Redesigning a minibinder for a PadR family protein

The target is a transcription regulator PadR N-terminal domain-containing protein.

Target sequence: MNTKARKYIPLTEATYYILLSLVKPMHGYGIMQMVEEMTNGEVKLGPGTLYRNTTKLLKEKLIVEVASTDRKKCYELTPFGREVLELEYNRLQRSVRNGNSILGE

Starting minibinder: ESILEEFLSALREAKNIEEQIETYRFFYEMAIEIYEEEEEDGDEFEELIEEMRRALEEFIEFYRRENRRNRRR

Predicted structure:
């Protein structure tokens, strides 16, 4: 669909889970909690890692800031950010499929 | 690492005063969220914020002094 989005893949593990956590709007601390929960503690984002990632994602317009009723600064995916996320998801599915042919899954 | 240590690390990476202020704003909001979610002691929160504010002021002042010295060279 969009060759511009392809330059962003592969994502780092942190960036992938940050984008996943923003399929619905979420504030910064909530992103950290969601990533830890969905990965059963295997991925733990520190505040600094989150800051560097969200700053880059904002600059590249994969996410935007939105206001919330709680006065917390929230983020959400842009349509472009959603496209990048879906491309990475598809890349990972392809990698697993190819691996299954060798590892017997 | 503590949130203060991560803040200072990020603050050192800032390239100008605008980035220093944005760093402070992000970590200030993070500290508020941690305080609200983890029910930390209000005195500890106030101490953290005061340390962060003081560090920001020191980094801004240092940056301004370095720019003045560099212009003279």
């Amino acid at each position: 669909m969009n060759t511009k989005a392809r330059k962003y893949i592969p994502l780092t593990e942190a960036t992938y889970y940050i984008l996943l956590s923003l399929v619905k709007p979420m504030h910064g601390y909530g992103i950290m909690q969601m990533v830890e929960e969905m990965t059963n503690g295997e991925v733990k984002l520190g505040p600094g890692t989150l800051y560097r990632n969200t700053t880059k994602l904002l600059k590249e317009k994969l996410i935007v800031e939105v206001a919330s009723t709680d006065r917390k600064k929230c983020y959400e995916l842009t349509p472009f950010g959603r496209e990048v996320l879906e491309l990475e998801y598809n890349r990972l599915q392809r990698s697993v499929r190819n691996g299954n042919s060798i590892l017997g899954e | 690492e503590s949130i203060l240590e991560e803040f200072l690390s990020a603050l050192r990476e800032a390239k100008n005063i605008e980035e220093q202020i944005e760093t402070y704003r992000f970590f200030y909001e993070m500290a508020i969220e941690i305080y609200e979610e983890e029910e930390e002691d209000g005195d500890e929160f106030e101490e953290l914020i005061e340390e962060m504010r003081r560090a920001l002021e020191e980094f801004i002042e240092f940056y301004r002094r370095e720019n003045r010295r560099n212009r003279r060279r």

All structures here are computed, and every gain, loss or tie in binding is a prediction rather than a measurement.

Problem: In the binder's second helix, Glu22 grazes target Tyr51, Phe26 rests against target Leu50 and Tyr51, and Glu33 meets target His27 and hydrogen-bonds to the Tyr29 backbone. Is Glu22Tyr/Phe26Val/Glu33Arg predicted to bind worse than the starting design?

Solution: Yes, far worse. The binder shifts pose: Tyr22 takes over target Leu50 and Tyr51, Val26 moves to target Tyr29 and Met32, and Arg33 hydrogen-bonds to target Gln33. Shrinking Phe26 may remove an anchor.

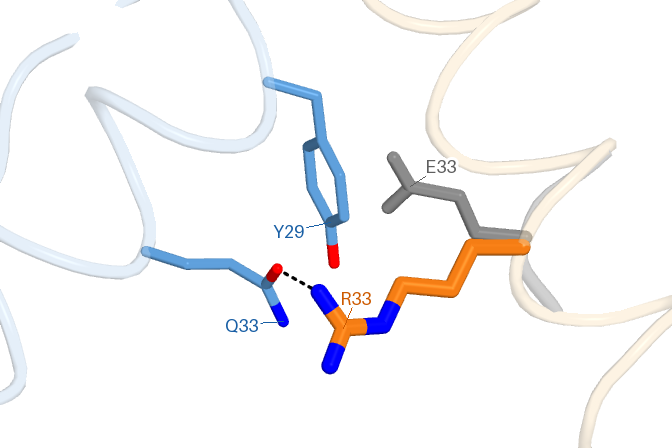
Glu33Arg near target Tyr29 and Gln33, with the old binder laid onto the new pose (old side chain gray, new orange, target residues blue). Dashes in these pictures mark polar contacts in a single prediction; a bond that most other predictions lack is treated as absent in the text.

Problem: Binder Phe27, also in the second helix, lies against target Pro47 and Tyr51. How would you characterise binding for Glu22Tyr/Phe26Val/Phe27Ser?

Solution: Predicted binding is impaired. The pose changes again, with Val26 on target Met32 and Ser27 making no lasting contact. Tyr22 hydrogen-bonds to target Tyr75, but apparently cannot make up for the lost phenylalanines.

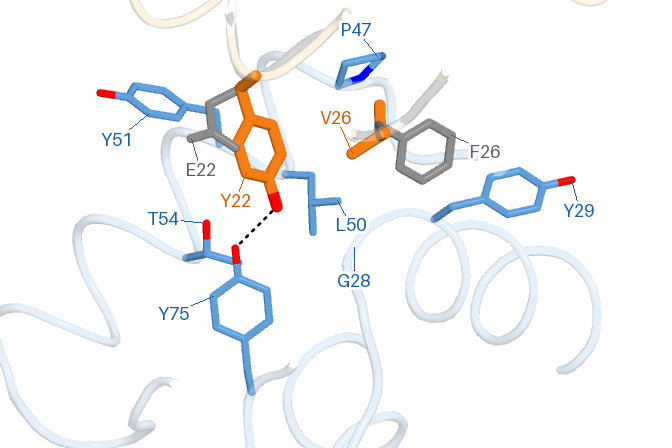
Phe26Val and Glu22Tyr near target Leu50, Tyr51 and Tyr75, with the old binder laid onto the new pose.

Problem: In the binder's first helix, Glu6 touches target Gly46 and Pro47 and hydrogen-bonds to the Gly48 backbone, while Ala10 touches target Tyr51. Would Glu6Ala/Ala10Glu/Glu33Tyr tighten or loosen the grip?

Solution: Neither, the prediction suggests. Ala6 loses the hydrogen bond, Glu10 replaces binder Glu13 in a salt bridge with target Arg52, and Tyr33 hydrogen-bonds to target His27. Gains and losses seem to cancel.

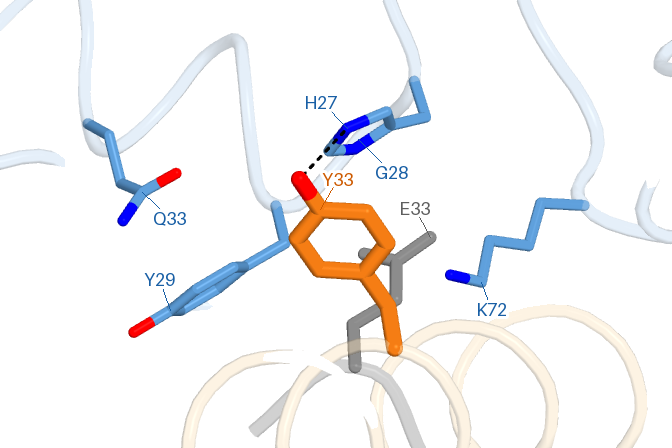
Glu33Tyr near target His27, Tyr29 and Lys72.

Problem: Along the binder's second helix, Thr23 hydrogen-bonds to target Tyr51 and Glu38 to target Tyr29. Met30 nestles among target Gly28, Tyr29, Met32 and Pro47. Does Thr23Leu/Met30Tyr/Glu38Val bind worse than the working design?

Solution: Yes, it is predicted to be much worse, and no reliable binding position emerges. Tyrosine may crowd the methionine's niche, and the other new side chains cannot hydrogen-bond, but the cause is unresolved.

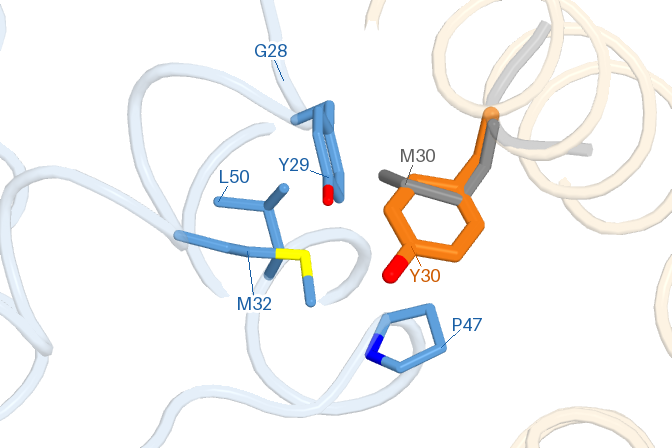
Met30Tyr near target Gly28, Tyr29, Met32 and Pro47.

Problem: Binder Glu13, in the first helix, forms a salt bridge with target Arg52, and Ile34, in the second, leans on target Tyr29. What is the binding outcome of Glu6Gln/Glu13Lys/Ile34Val?

Solution: Computed binding is weaker. Gln6 keeps the hydrogen bond to target Gly48 and Val34 still reaches Tyr29. Lys13, however, puts a positive charge beside target Arg52, so repulsion is the likeliest explanation.

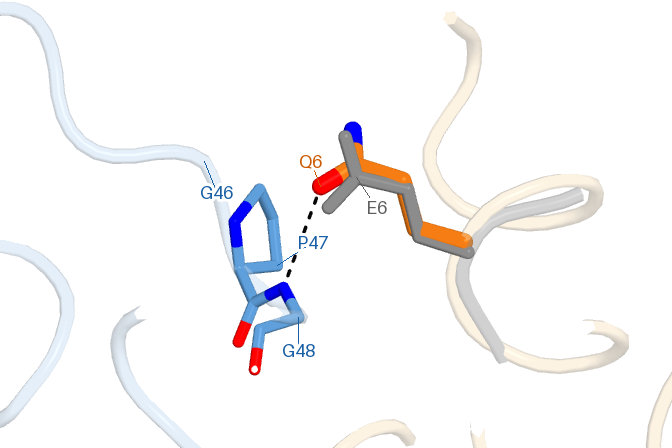
Glu6Gln near target Gly46, Pro47 and Gly48.

Problem: Binder Phe26 and Phe27 together cover target Pro47, Leu50 and Tyr51, while Glu33 holds the target's Tyr29 backbone. Would Phe26Trp/Phe27Leu/Glu33Gly tighten or loosen the grip?

Solution: Loosen it sharply, according to the model, which cannot place the binder with any certainty. Reshaping both phenylalanines could spoil the fit, and glycine tends to destabilise helices.

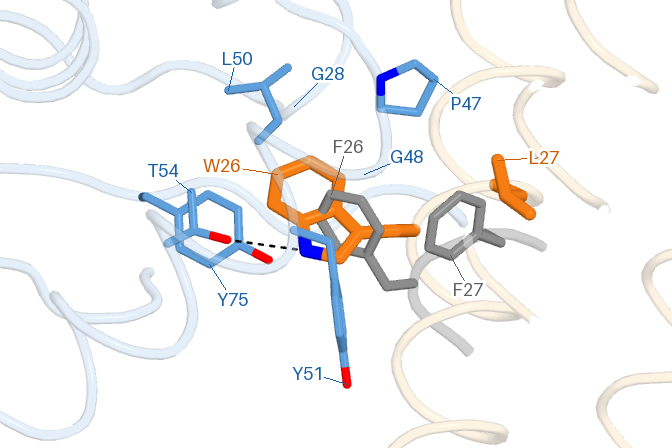
Phe26Trp and Phe27Leu near target Pro47, Leu50 and Tyr51.

Problem: Binder Ala10 offers target Tyr51 only a methyl group, and Glu33 lies against target His27 and Tyr29. Is Ala10Val/Glu33Ser a poorer binder than the working design?

Solution: No, it is predicted to be better, and becomes the working design. Val10 brings more nonpolar surface to target Tyr51, while Ser33 stays by Tyr29 and hydrogen-bonds to target Lys72. Either substitution could be responsible.

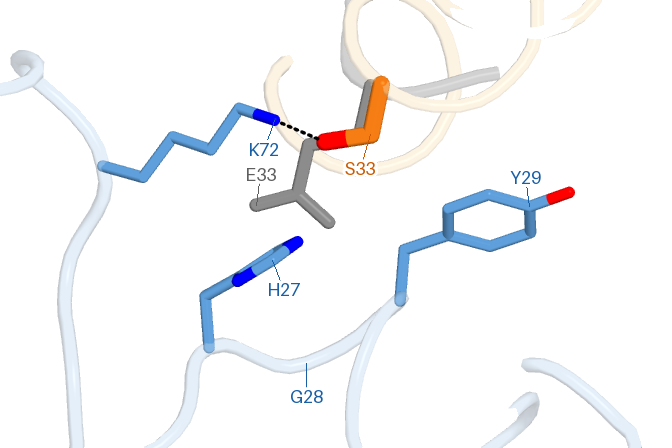
Glu33Ser near target His27, Tyr29 and Lys72.

Problem: Binder Glu37, late in the second helix, touches target Tyr29 and hydrogen-bonds to target Gln33. Thr23 still bonds to target Tyr51, and Met30 fills its niche. How does Thr23Ile/Met30Phe/Glu37Leu affect binding?

Solution: Predicted binding is severely impaired. Phe30 keeps the methionine's neighbours, but Ile23 and Leu37 give up the hydrogen bonds. Binder Phe27 leaves target Tyr51, and binder Arg25 approaches the like-charged target Lys73. The extra bulk may be pushing the helix out of place.

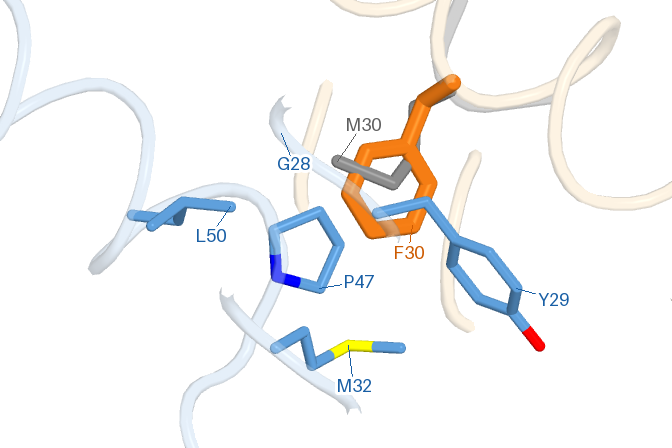
Met30Phe near target Gly28, Tyr29, Met32 and Pro47.

Problem: Binder Phe26 sits against target Leu50 and Tyr51, and Ile34 against target Tyr29. Would Phe26Leu/Ile34Val tighten or loosen the grip?

Solution: The computed grip loosens greatly, leaving no dependable pose. Val34 preserved its contact in an earlier candidate, so suspicion falls on position 26, where leucine lacks phenylalanine's broad, flat face.

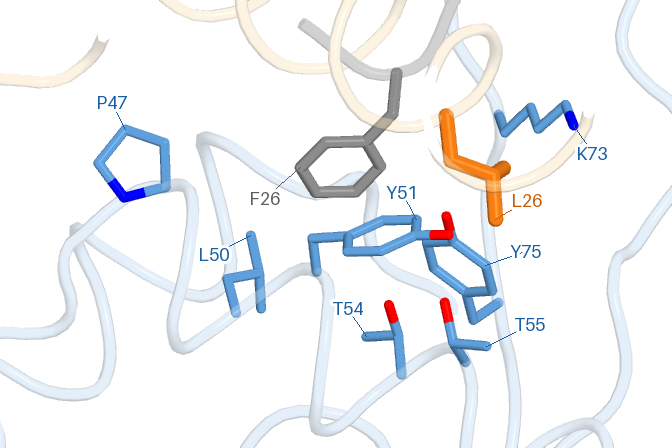
Phe26Leu near target Pro47, Leu50 and Tyr51.

Problem: Binder Met30 touches target Gly28, Tyr29, Met32 and Pro47, while Glu37 meets target Tyr29 and Gln33. Does Met30Leu/Glu37Gly bind worse than the working design?

Solution: No, the predictions are comparable, and the working design stays. Leu30 retains those neighbours except Gly28, and Gly37 drops out of contact. Leucine seems an adequate nonpolar stand-in, and Glu37 looks dispensable here.

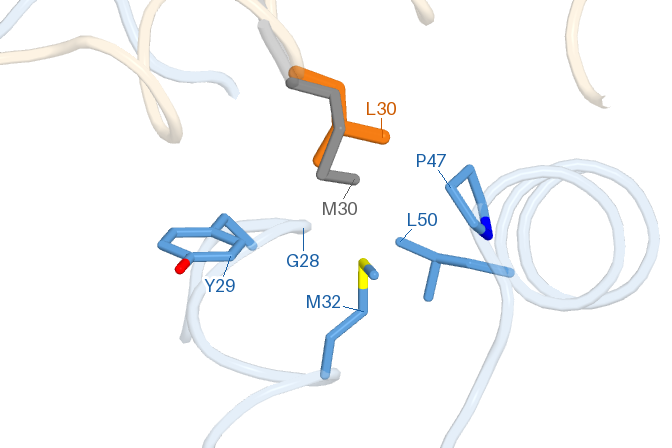
Met30Leu near target Tyr29, Met32 and Pro47.

Problem: In the binder's second helix, Gln20 has no regular target partner, Thr23 hydrogen-bonds to target Tyr51, and Ser33 to target Lys72. How would you characterise binding for Gln20Leu/Thr23Ala/Ser33Gln?

Solution: Predicted binding improves, and all three substitutions are carried forward. Ala23 fits against target Tyr51, and Gln33 hydrogen-bonds to target His27 and the Tyr29 backbone, while Leu20 stays clear of the target. Glutamine's longer reach may help, as may the helix-forming tendency of all three new residues.

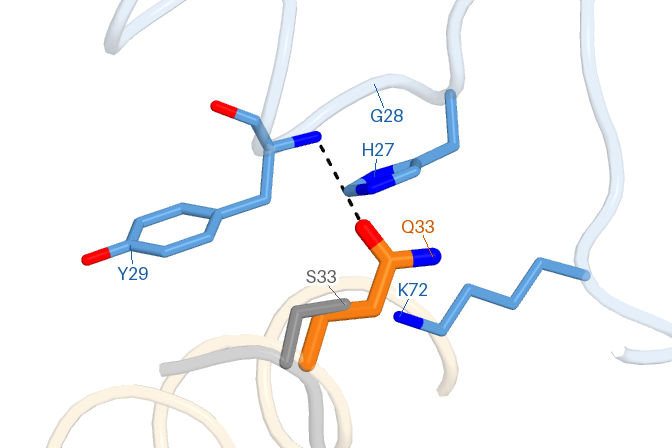
Ser33Gln near target His27, Tyr29 and Lys72.

Problem: Binder Glu22 only brushes target Tyr51, Met30 touches target Gly28, Tyr29 and Met32, and Phe45, in the third helix, is off the interface. Would Glu22His/Met30Leu/Phe45Met tighten or loosen the grip?

Solution: Tighten it, the model says, making this the working design. His22 hydrogen-bonds to target Tyr51 and touches Thr55, Leu30 reaches target Pro47, and Met45 remains uninvolved. Binder Glu37 takes over the hydrogen bond to target His27 from binder Gln33. Histidine's added contacts are a plausible cause, though not an isolated one.

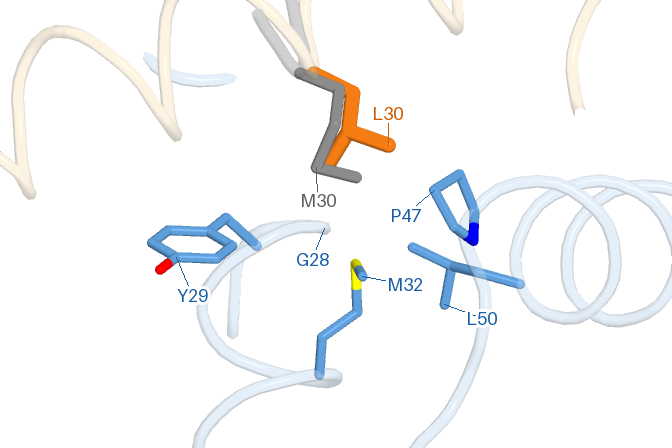
Met30Leu beside target Tyr29, Met32 and Pro47.

Problem: Binder Ile3, in the first helix, skims target Pro47. His22 engages target Tyr51 and Thr55, and Phe27 covers target Pro47 and Tyr51. Is Ile3Val/His22Gln/Phe27Thr a poorer binder than the working design?

Solution: Yes, by a wide predicted margin. Val3 and Thr27 fall out of contact, and Gln22 hardly reaches target Tyr51. Binder Glu6 and Ser9 also lose their hydrogen bonds to target Gly48 and Arg52. Removing the Phe27 ring probably leaves a gap that disturbs the neighbouring helix.

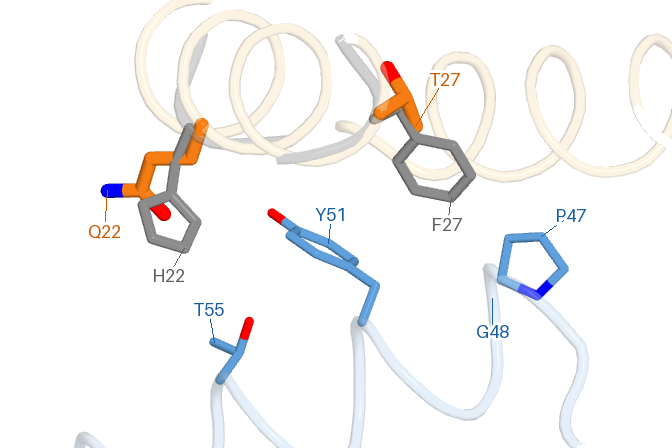
His22Gln and Phe27Thr near target Pro47, Tyr51 and Thr55.

Problem: Binder Arg12, in the first helix, and Arg68, in the third, have no steady partners on the target, whereas His22 hydrogen-bonds to target Tyr51. What is the binding outcome of Arg12Asn/His22Asn/Arg68Pro?

Solution: Predicted binding is about unchanged, so nothing is adopted. Asn22 only grazes target Tyr51, and the other two remain out of contact. Histidine's contacts may therefore matter less than they appeared to, which also points to Phe27 in the previous candidate's decline.

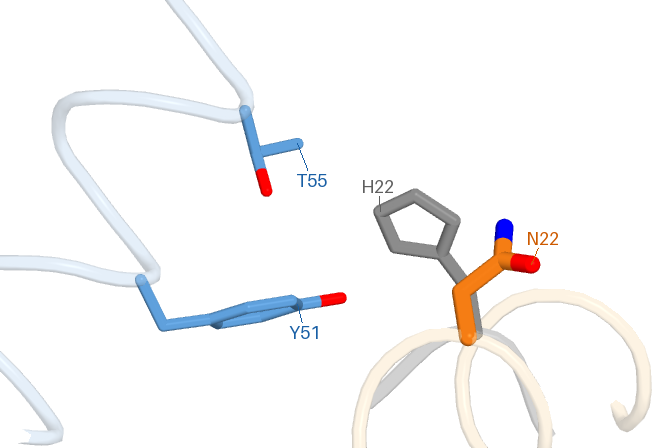
His22Asn near target Tyr51 and Thr55.

Problem: Binder Asn67 and Arg71 lie near the end of the third helix, without lasting target contacts. Would Asn67Gly/Arg71Ala tighten or loosen the grip?

Solution: Neither, most likely. The new residues are equally remote in the model, which presumably explains the tie, and the working design stands.

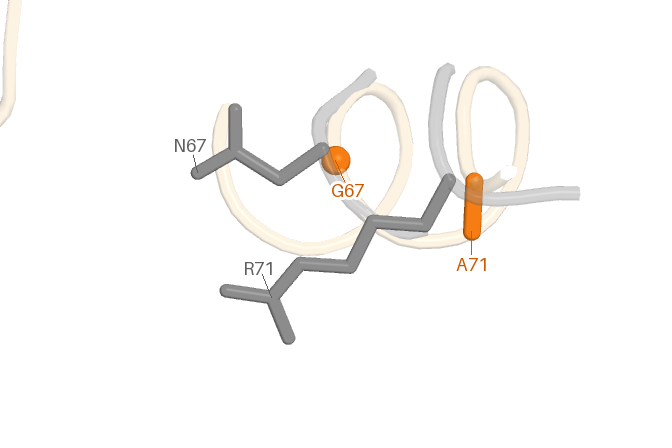
Asn67Gly and Arg71Ala, with no target residue close enough to draw.

Problem: In the binder's first helix, Ser9 hydrogen-bonds to target Arg52 and Val10 touches target Tyr51. Ile34 rests on target Tyr29. Does Ser9Glu/Val10Trp/Ile34Lys bind worse than the working design?

Solution: Yes, it is expected to bind far worse. Glu9 fails to engage target Arg52 despite its opposite charge, while Trp10 and Lys34 keep their tyrosine partners. Tryptophan may be too large and lysine too polar, but the contacts alone do not explain so large a drop.

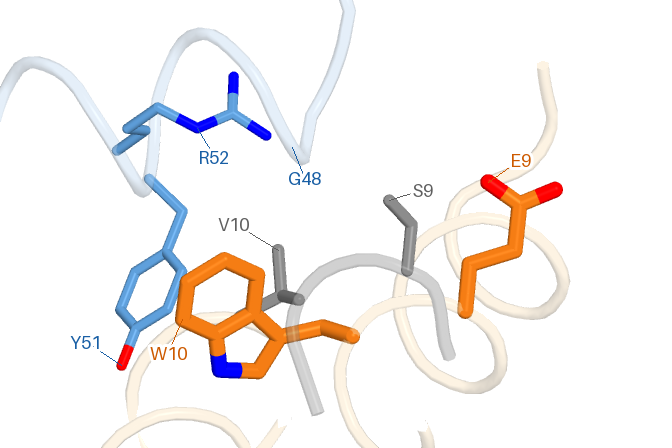
Val10Trp and Ser9Glu near target Gly48, Tyr51 and Arg52.

Problem: Binder Asp41, in a loop, and Arg73, at the chain's end, make no sustained contact with the target. How does Asp41Ser/Arg73Gln affect binding?

Solution: Computed binding stays much the same, and the working design is kept. Neither replacement engages the target, so these charges seem to matter little.

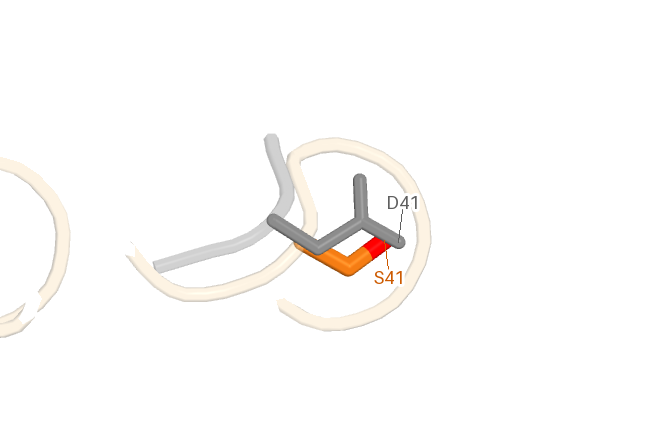
Asp41Ser, with no target residue close enough to draw.

Problem: In the binder's second helix, His22 hydrogen-bonds to target Tyr51, Glu29 skirts target Lys72 and Lys73, and Glu38 hydrogen-bonds to target Tyr29. Would His22Asn/Glu29Asp/Glu38Lys tighten or loosen the grip?

Solution: Neither, by prediction, and the candidate is set aside. Asn22, Asp29 and Lys38 make only glancing contacts, and binder Glu37 loses its hydrogen bond to target His27. These polar interactions appear to add little, perhaps because water competes for them.

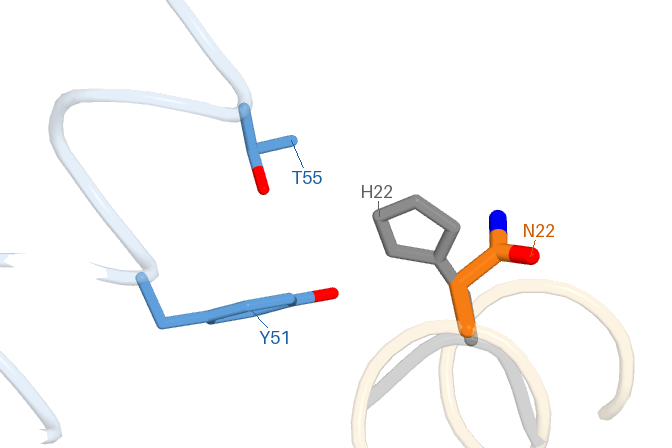
His22Asn beside target Tyr51 and Thr55.

The best design overall carries Ala10Val/Gln20Leu/Glu22His/Thr23Ala/Met30Leu/Glu33Gln/Phe45Met. It is predicted to bind far better than the starting design, with a confidently modelled interface.

Final sequence: ESILEEFLSVLREAKNIEELIHAYRFFYELAIQIYEEEEEDGDEMEELIEEMRRALEEFIEFYRRENRRNRRR

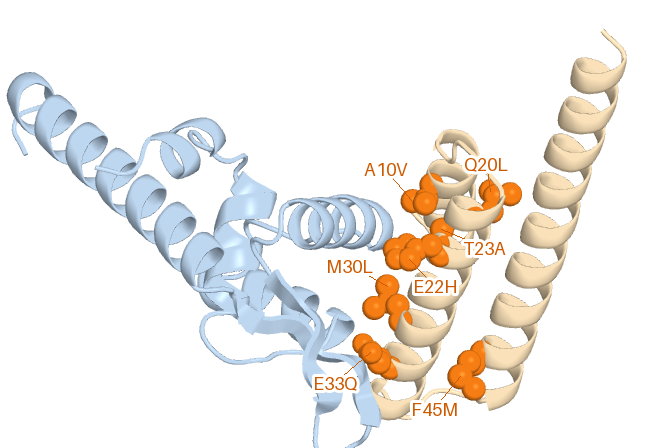
The final complex, with the target pale blue, the binder pale orange and side chains that differ from the start as orange spheres.

For this target, the predictions favor a nonpolar centre. Keep binder Phe26 and Phe27 over target Pro47, Leu50 and Tyr51, since every candidate that changes either fares worse, although always alongside other substitutions. Flank target Tyr51 with modest side chains, such as Val10 and Ala23. Use leucine or methionine at binder position 30, against target Tyr29, Met32 and Pro47, and retain Ile34 on Tyr29. Aromatic rings at binder positions 10 and 30, and leucine or isoleucine at 23, appear only in much weaker candidates.

Around that centre, the predictions favor polar partners: binder Glu6 for the target's Gly48 backbone, Gln33 for its Tyr29 backbone, and Ser9 and Glu13 for Arg52, where a nearby positive charge is best avoided. Binder positions 22, 37 and 38 look more forgiving, and the substitutions tried in the loop and at the chain's end make little predicted difference.